Researcher: The target is a DUF2141 domain-containing protein from Brevundimonas: MKLAIAAMVLGSASPAVASDLTLDIATPGRGGAIAVAVYSDAAAFRRGEGALMMRTVPCNGTGTTAVVLKGLPPGRYAVAAFHDTDGDGDLSLWPIGVPKEAYGFSNNARGRFGPPPFEAAAIDLPAGGIRRAIALR

The starting binder is: MNREERRRMLEEMRRRVERMIENGEGDAEEGERFLRRARELLDRLVETDDPEERKKIKRQLDYLIAGLF

Predicted complex (target, then binder):
Amino acid sequence: MKLAIAAMVLGSASPAVASDLTLDIATPGRGGAIAVAVYSDAAAFRRGEGALMMRTVPCNGTGTTAVVLKGLPPGRYAVAAFHDTDGDGDLSLWPIGVPKEAYGFSNNARGRFGPPPFEAAAIDLPAGGIRRAIALR
Amino acid sequence: MNREERRRMLEEMRRRVERMIENGEGDAEEGERFLRRARELLDRLVETDDPEERKKIKRQLDYLIAGLF
Repeated sequence: MKLAIAAMVLGSASPAVASDLTLDIATPGRGGAIAVAVYSDAAAFRRGEGALMMRTVPCNGTGTTAVVLKGLPPGRYAVAAFHDTDGDGDLSLWPIGVPKEAYGFSNNARGRFGPPPFEAAAIDLPAGGIRRAIALR
Repeated sequence: MNREERRRMLEEMRRRVERMIENGEGDAEEGERFLRRARELLDRLVETDDPEERKKIKRQLDYLIAGLF
């Protein structure tokens, strides 16, 4: 019974509580969908591959759409979001004189050749959740 | 996408990158890394007819160029 006291300690060592990351996504237009991708790894964020979580929600035309990302442990994350106006867009619409789809990153960070550095986009998600705004342009 | 469309897109991206470097907005190594990644994604796009794979590659291309425009 030498581990009975350790069992009482284990009762206090429950897995980290998942928390909610709420994103208020401002789009320049209406219709289509808003897609978000969450990254916990800087290399993955730079490449745009290996997102920890992805969500797509309809864009109902209020100018701002709330996206709730559930099930994330507290931690440090970067978010990329875009407004998918046609859902199945032909790549030939870009860059030949039509606007690219609107895009944005957490902290409204900006890159020059590609996405911003992870550190510029990083947000700290506390156990109680957090709410952040991202403007797509 | 066909090979001619890929060539036109890469050339347009290269022109944009060159203008940015001329304006002091990045350097040649950063620009070459960007163009190499763009070529990799466009090559994959030419090689696949799977609609879901094409959509994934298009998203990655849009992600790559999000700050360019």

Modeller: All structures and binding effects discussed here are computed predictions, not measurements.

Researcher: The first round makes p.Glu12Met and p.Arg44Asn in the binder. Glu12 grazes target Pro95, and Arg44 forms a salt bridge with target Glu49. What happens?

Modeller: The ranking is about the same, so the starting binder remains the working design. Met12 rests against target Ile96, while the salt bridge disappears and binder Leu68 leaves target Phe113. These effects may cancel, or each may be small.

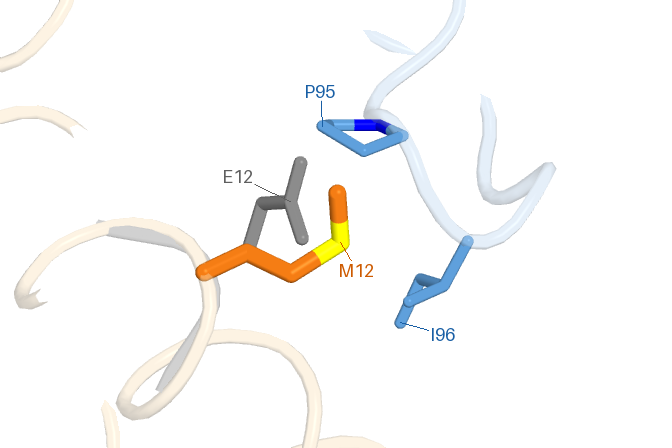
The p.Glu12Met site near target Pro95 and Ile96, with the old side chain overlaid in gray, the new one in orange and target residues in blue. The close-ups each come from a single predicted structure, whose polar contacts are dashed; only those that persist from model to model count as bonds in the text.

Researcher: What about p.Glu12Val with p.Tyr63His? Glu12 skims target Pro95, while Tyr63 hydrogen-bonds to the target's Phe45 backbone amid Tyr103, Phe105 and Pro115.

Modeller: This ranks better and becomes the working design. His63 keeps the backbone bond, adds a hydrogen bond to target Tyr103 and touches target Tyr39. Val12 has no lasting contact, so histidine is the likelier contributor: its compact ring can pack among aromatics while offering two nitrogens for hydrogen bonding.

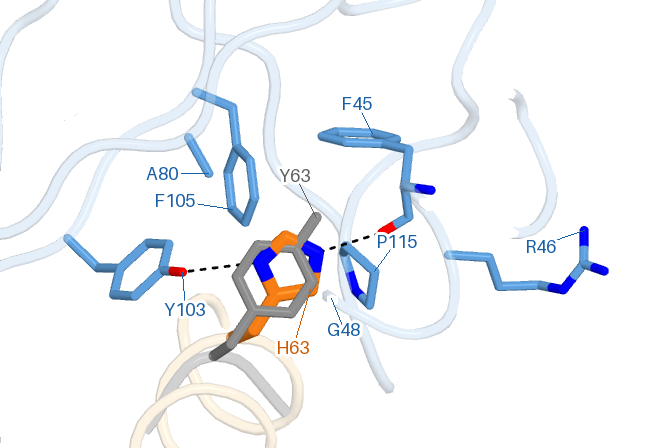
The p.Tyr63His site among target Phe45, Tyr103, Phe105 and Pro115.

Researcher: Next come p.Met1Arg and p.Met9Tyr. Met1 brushes target Leu91, and Met9 lies against target Leu91 and Trp94.

Modeller: Predicted affinity holds steady, and neither is kept. Arg1 finds no stable partner, Tyr9 retains Leu91 but loses Trp94, and binder Arg54 pairs with target Asp90. This edge of the interface seems tolerant.

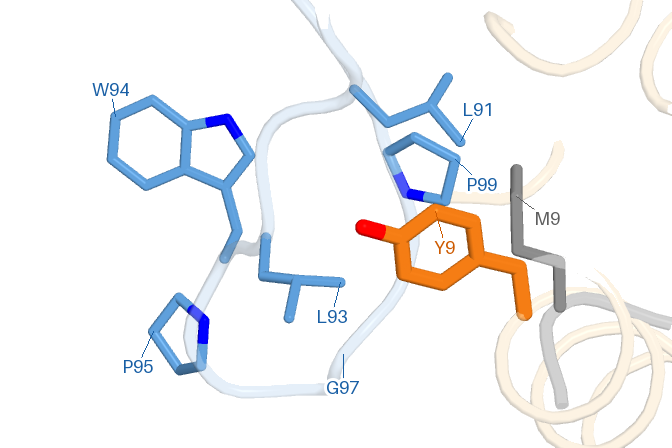
The p.Met9Tyr site with target Leu91 and Trp94.

Researcher: And p.Gly26Trp with p.Gln60His? Gly26, in a loop, lightly contacts target Arg112 and Phe113, while Gln60, on helix 3, meets target Glu49.

Modeller: That is a large predicted loss, and both are dropped. No reliable pose emerges, so contacts cannot explain it. Tryptophan might crowd a loop suited to glycine, but His60 could also be responsible.

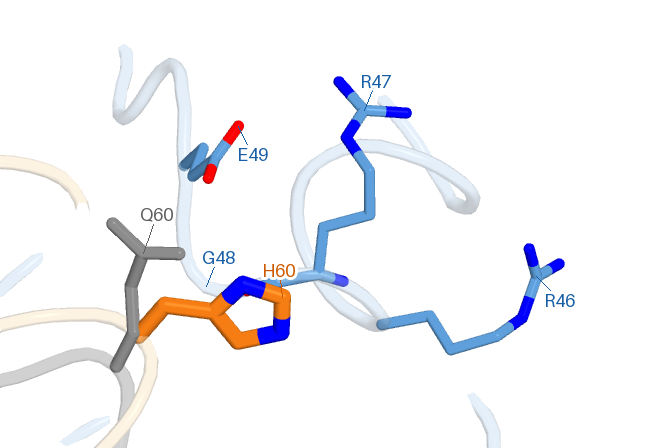
The p.Gln60His site beside target Arg47, Gly48 and Glu49.

Researcher: How do p.Met20Glu and p.Phe69Gln fare? Met20 leans on target Arg112 and Phe113, and the terminal Phe69 on target Lys100.

Modeller: They rank level with the working design, which stays. Glu20 keeps Phe113, and both it and binder Glu25 form salt bridges with Arg112, while Gln69 has no steady contact. Such charge pairs may add little because water competes for them.

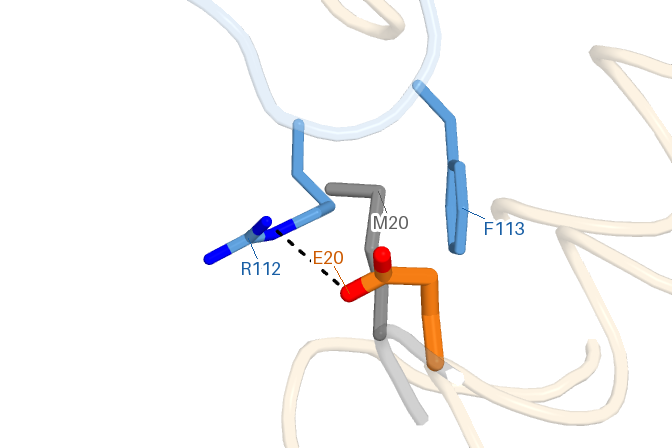
The p.Met20Glu site with target Arg112 and Phe113.

Researcher: Now p.Glu30Val and p.His63Ile. Glu30, on helix 2, sits against target Phe113, and His63 hydrogen-bonds to target Phe45 and Tyr103.

Modeller: Predicted affinity decreases sharply, so neither carries forward. The complex cannot be placed with confidence. Isoleucine's side chain cannot make histidine's hydrogen bonds, a plausible cause, though Val30 may contribute.

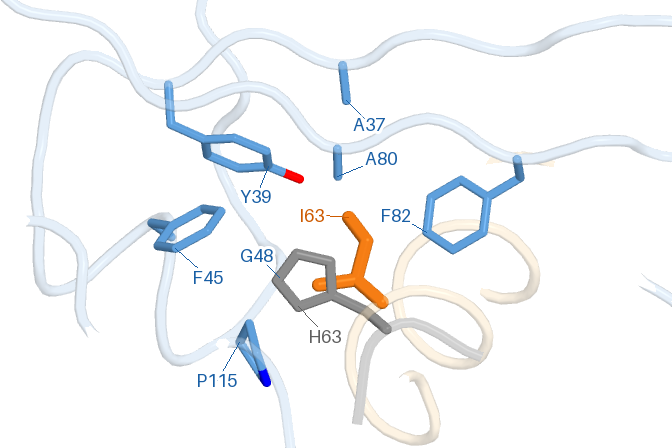
The p.His63Ile site among target Tyr39, Phe45 and Phe82.

Researcher: What of p.Glu30Tyr with p.Phe34Ile? Both old residues press against target Phe113.

Modeller: The pair ranks worse and is set aside. Both new residues still reach Phe113, and Tyr30 hydrogen-bonds to target Arg46, but binder His63 loses its bond to target Tyr103. Altered packing on helix 2 may shift how helix 3 sits.

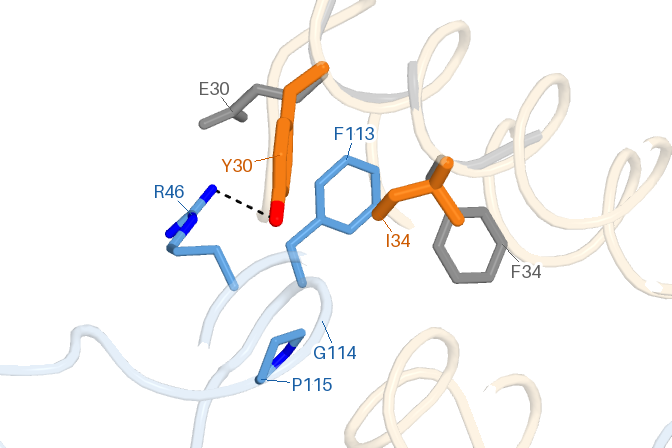
The p.Glu30Tyr and p.Phe34Ile sites, with the old binder overlaid, near target Arg46 and Phe113.

Researcher: The next round combines p.His63Gly and p.Ile65Met. His63 occupies the target's aromatic pocket, and Ile65 contacts target Trp94.

Modeller: It ranks far worse, leaving the working design in place. There is no trustworthy pose to inspect. Glycine would vacate the pocket and could loosen helix 3, although its effect is not separated from that of Met65.

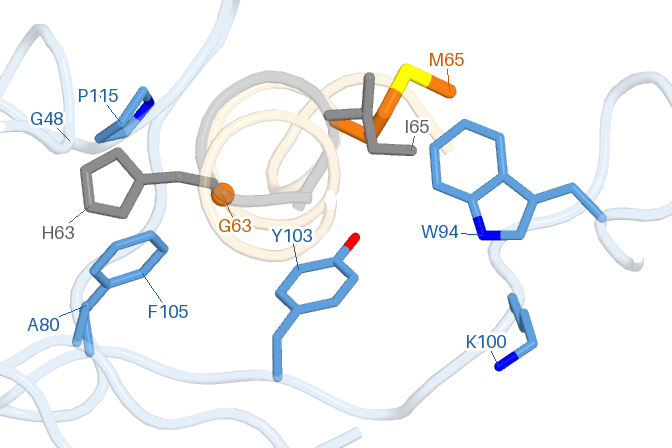
The p.His63Gly and p.Ile65Met sites with target Trp94, Tyr103 and Phe105.

Researcher: And p.Gly26Ala with p.His63Phe? Gly26 grazes target Arg112 and Phe113, while His63 both packs and hydrogen-bonds in the pocket.

Modeller: The predicted loss is large, and both are discarded. Ala26 meets Phe113, and Phe63 nestles among target Tyr39, Phe45, Phe82 and Phe105 without either hydrogen bond. Binder Asp62 also approaches the like-charged target Glu101. Ring packing alone appears insufficient, though losing the loop glycine may matter too.

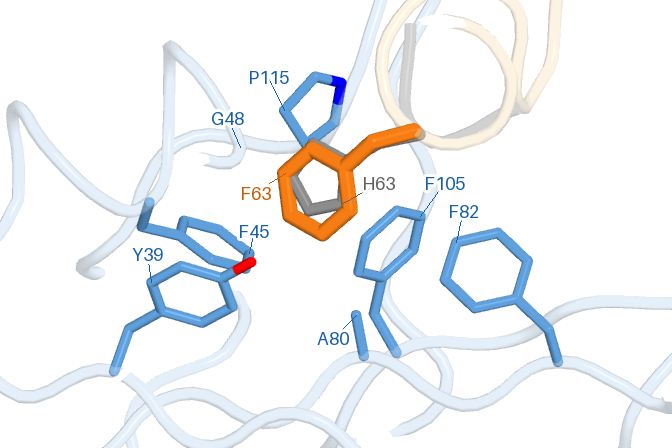
The p.His63Phe site among target Tyr39, Phe45, Phe82 and Phe105.

Researcher: Then p.Met9Leu and p.His63Ser. Met9 touches target Leu91 and Trp94, and His63 links target Phe45 and Tyr103.

Modeller: Predicted affinity decreases, so the working design stands. Leu9 shifts to target Ile96, and Ser63 contacts only target Phe82. Serine is polar, but probably too short to reach histidine's partners.

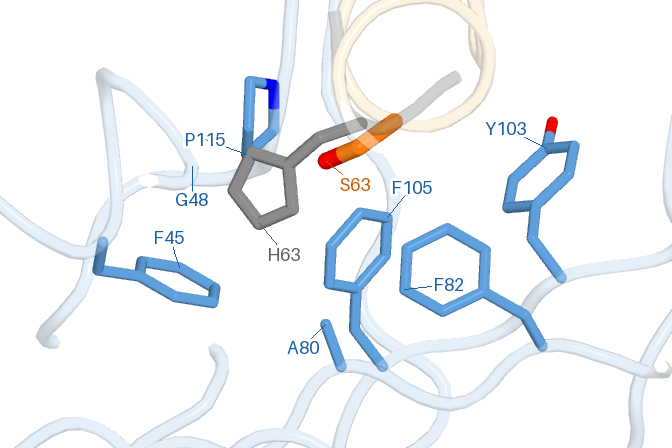
The p.His63Ser site with target Phe45, Phe82 and Tyr103.

Researcher: What about p.Met9Ile with p.Lys58Leu? Met9 rests on target Leu91 and Trp94, while Lys58 runs along target Gly89, Asp90 and Leu91.

Modeller: There is no appreciable change in rank, and neither is adopted. Ile9 only skims target Gly97, while Leu58 retains Gly89 and Leu91. That suggests neither the methionine's packing nor the lysine's charge is essential.

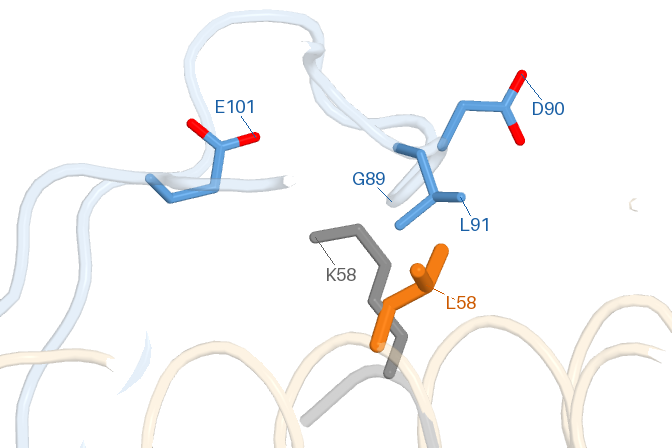
The p.Lys58Leu site beside target Gly89, Asp90 and Leu91.

Researcher: Next are p.Asp27Pro and p.Leu64His. Asp27, in the loop, brushes target Phe113, and Leu64 shares a backbone hydrogen bond with target Gly114.

Modeller: They give a predicted gain, and both enter the working design. Pro27 only grazes target Arg112 and Phe113, as His64 does target Gly114 and Pro115, so their own contacts don't explain it. Elsewhere, binder Phe34 reaches Gly114, binder Arg37 bonds to the target's Arg47 backbone, and binder Leu68 leaves Phe113. Proline might stiffen the loop helpfully, but neither substitution can be credited alone.

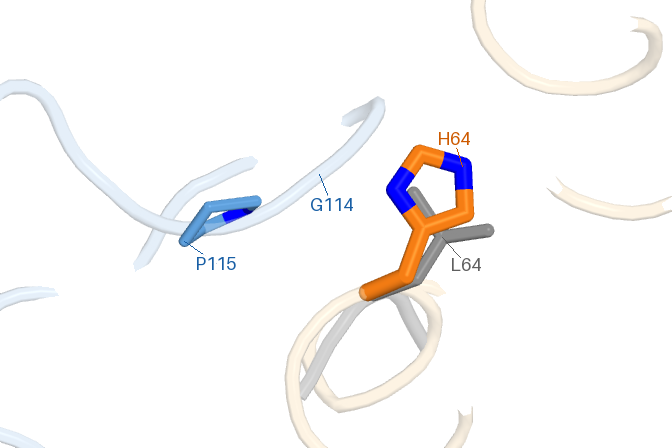
The p.Leu64His site with target Gly114 and Pro115.

Researcher: How about p.Glu25Asp and p.Phe34Tyr? The Glu25 backbone hydrogen-bonds to target Arg112, and Phe34 lies over target Phe113 and Gly114.

Modeller: This version ranks worse and is not kept. Tyr34 has the same partners, but Asp25 loses the bond, binder Ile21 withdraws from Phe113, and binder Ala66 loses its backbone bond to target Arg110. Even conservative substitutions seem able to disturb the fit along this target loop.

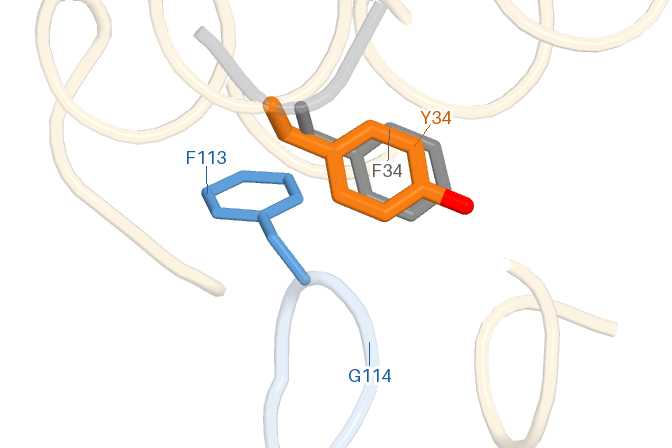
The p.Phe34Tyr site with target Phe113 and Gly114.

Researcher: Now p.Arg59Tyr and p.Gly67Ser, both on helix 3. Arg59 contacts target Met54 and Phe82, while Gly67 lies lightly against target Arg110, Gly111 and Arg112.

Modeller: Predicted affinity increases, making this the working design. Tyr59 hydrogen-bonds to target Tyr39 and Tyr103 and fits against target Gly48 and Phe82. Ser67 bonds to the Gly111 backbone and, through its own backbone, to Arg110. Either could help: tyrosine brings a polar ring to the aromatic pocket, and serine offers a small hydrogen-bonding group to the loop.

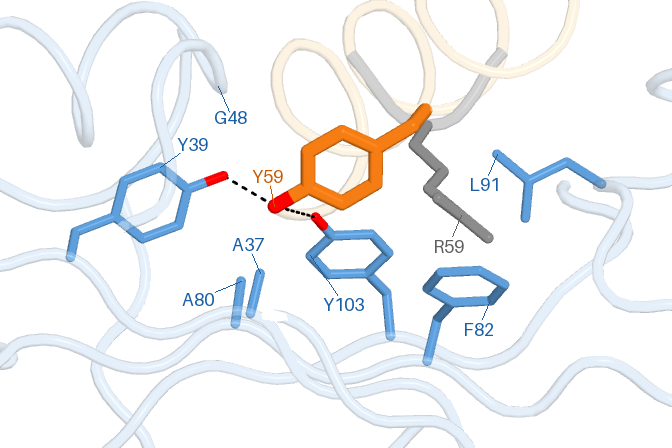
The p.Arg59Tyr site among target Tyr39, Phe82 and Tyr103.

Researcher: What follows from p.Asp62Ala with p.Ser67Asp? Asp62 touches target Tyr103, and Ser67 bonds to target Arg110 and Gly111.

Modeller: The ranking is essentially unchanged, as is the working design. Ala62 keeps Tyr103 and adds target Leu91. Asp67 keeps the Gly111 bond and forms salt bridges with target Arg110 and Arg137. The cost of stripping water from those charges may offset their attraction.

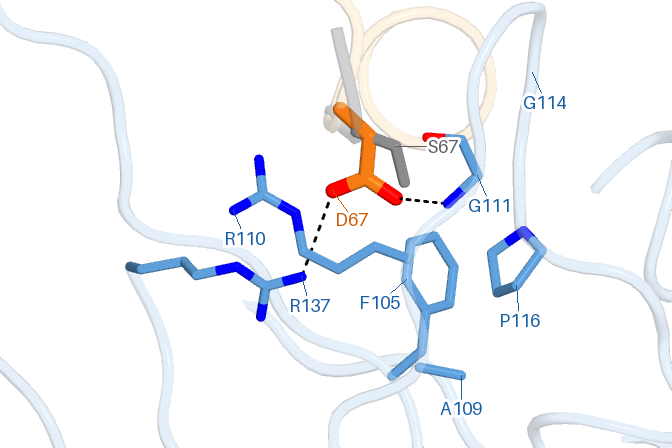
The p.Ser67Asp site near target Arg110, Gly111 and Arg137.

Researcher: And p.His63Leu with p.Phe69Tyr? His63 still bonds to target Phe45 and Tyr103, and Phe69 now rests on target Trp94.

Modeller: A large predicted loss rules the pair out. Leu63 keeps only packing against target Phe105 and Pro115, Tyr69 moves to target Gly97 and Pro99, and binder Tyr59 loses its packing with Tyr103. The missing histidine bonds are again the likeliest explanation.

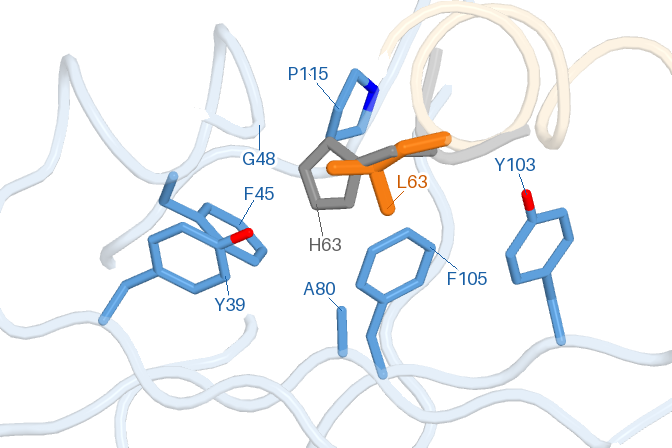
The p.His63Leu site among target Phe45, Tyr103, Phe105 and Pro115.

Researcher: Next, p.Tyr59Ile and p.His64Val. Tyr59 bonds to target Tyr39 and Tyr103, while His64 skims target Gly114 and Pro115.

Modeller: They rank worse and are dropped. Ile59 touches target Met54 and Phe82 without hydrogen bonds, Val64 remains peripheral, and binder His63 loses packing against target Tyr103 and Phe105. Tyr59 may therefore both grip the pocket and help seat His63, though this round does not isolate it.

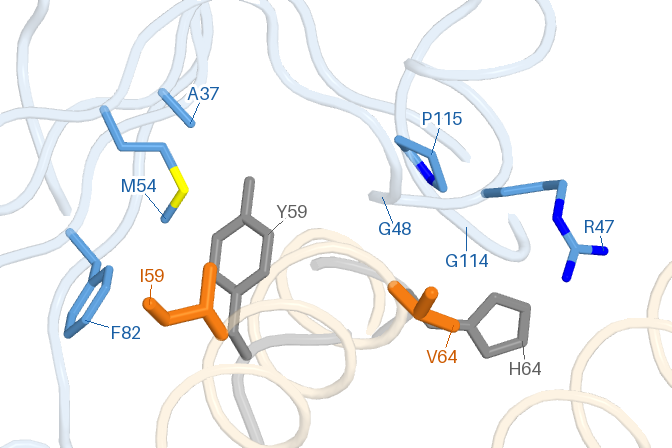
The p.Tyr59Ile and p.His64Val sites with target Met54, Phe82, Gly114 and Pro115.

Researcher: What about p.Ile21Val with p.Asp62Ala? Ile21 has only slight contact with target Phe113, and Asp62 sits against target Tyr103.

Modeller: Predicted affinity stays about level, and neither is retained. Val21 settles against Phe113, and Ala62 again meets target Leu91 and Tyr103. Two neutral rounds with Ala62 suggest that the charge there is dispensable.

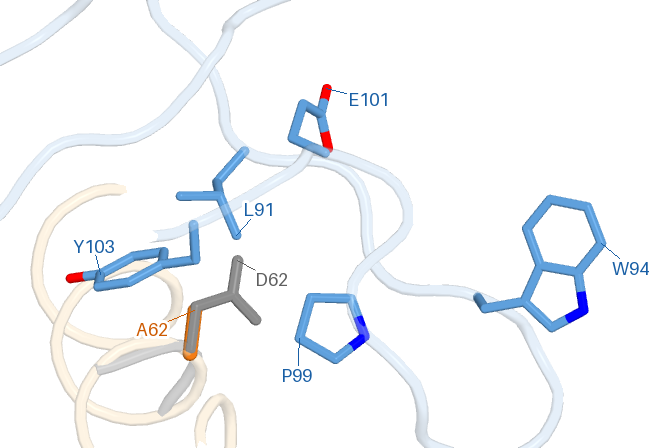
The p.Asp62Ala site near target Leu91, Glu101 and Tyr103.

Researcher: Which design is best overall?

Modeller: The one from round 14, which ranks far better than the start and has a confidently predicted interface. It carries p.Glu12Val, p.Asp27Pro, p.Arg59Tyr, p.Tyr63His, p.Leu64His and p.Gly67Ser.

Its sequence is: MNREERRRMLEVMRRRVERMIENGEGPAEEGERFLRRARELLDRLVETDDPEERKKIKYQLDHHIASLF

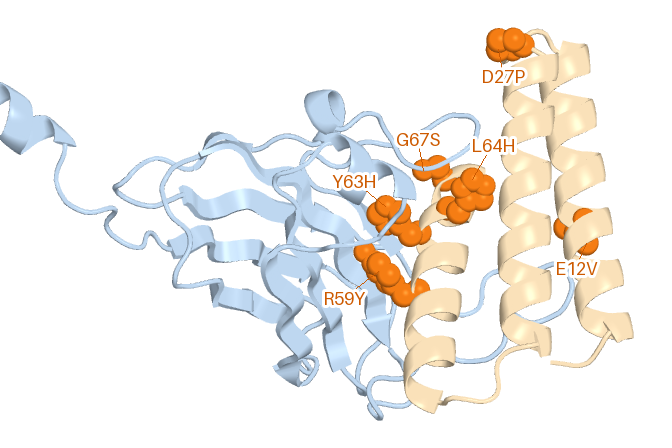
The whole final complex, with the target in pale blue, the binder in pale orange and side chains that differ from the start as orange spheres.

Researcher: So what does this target want from a binder?

Modeller: Because substitutions come in pairs, individual preferences are inferences. The predictions favor hydrogen-bonding rings on binder helix 3: His63 for the target's Phe45 backbone and Tyr103, and Tyr59 for target Tyr39 and Tyr103. Serine or aspartate at binder position 67 suits target Arg110 and Gly111. Binder Val17, Met20, Glu30 and Phe34 surround target Phe113, beside a binder loop containing Gly26 and Pro27, while binder Met9, Ile65 and Phe69 cover target Trp94. Positions 9, 58 and 62 appear tolerant.

The predictions disfavor purely hydrophobic or very small residues at 63. Less certainly, they also disfavor isoleucine at 59 and replacing Gly26 or Phe34. Extra salt bridges bring no evident predicted gain, so the priority is side chains that both fill the aromatic pocket and satisfy its hydrogen-bonding groups.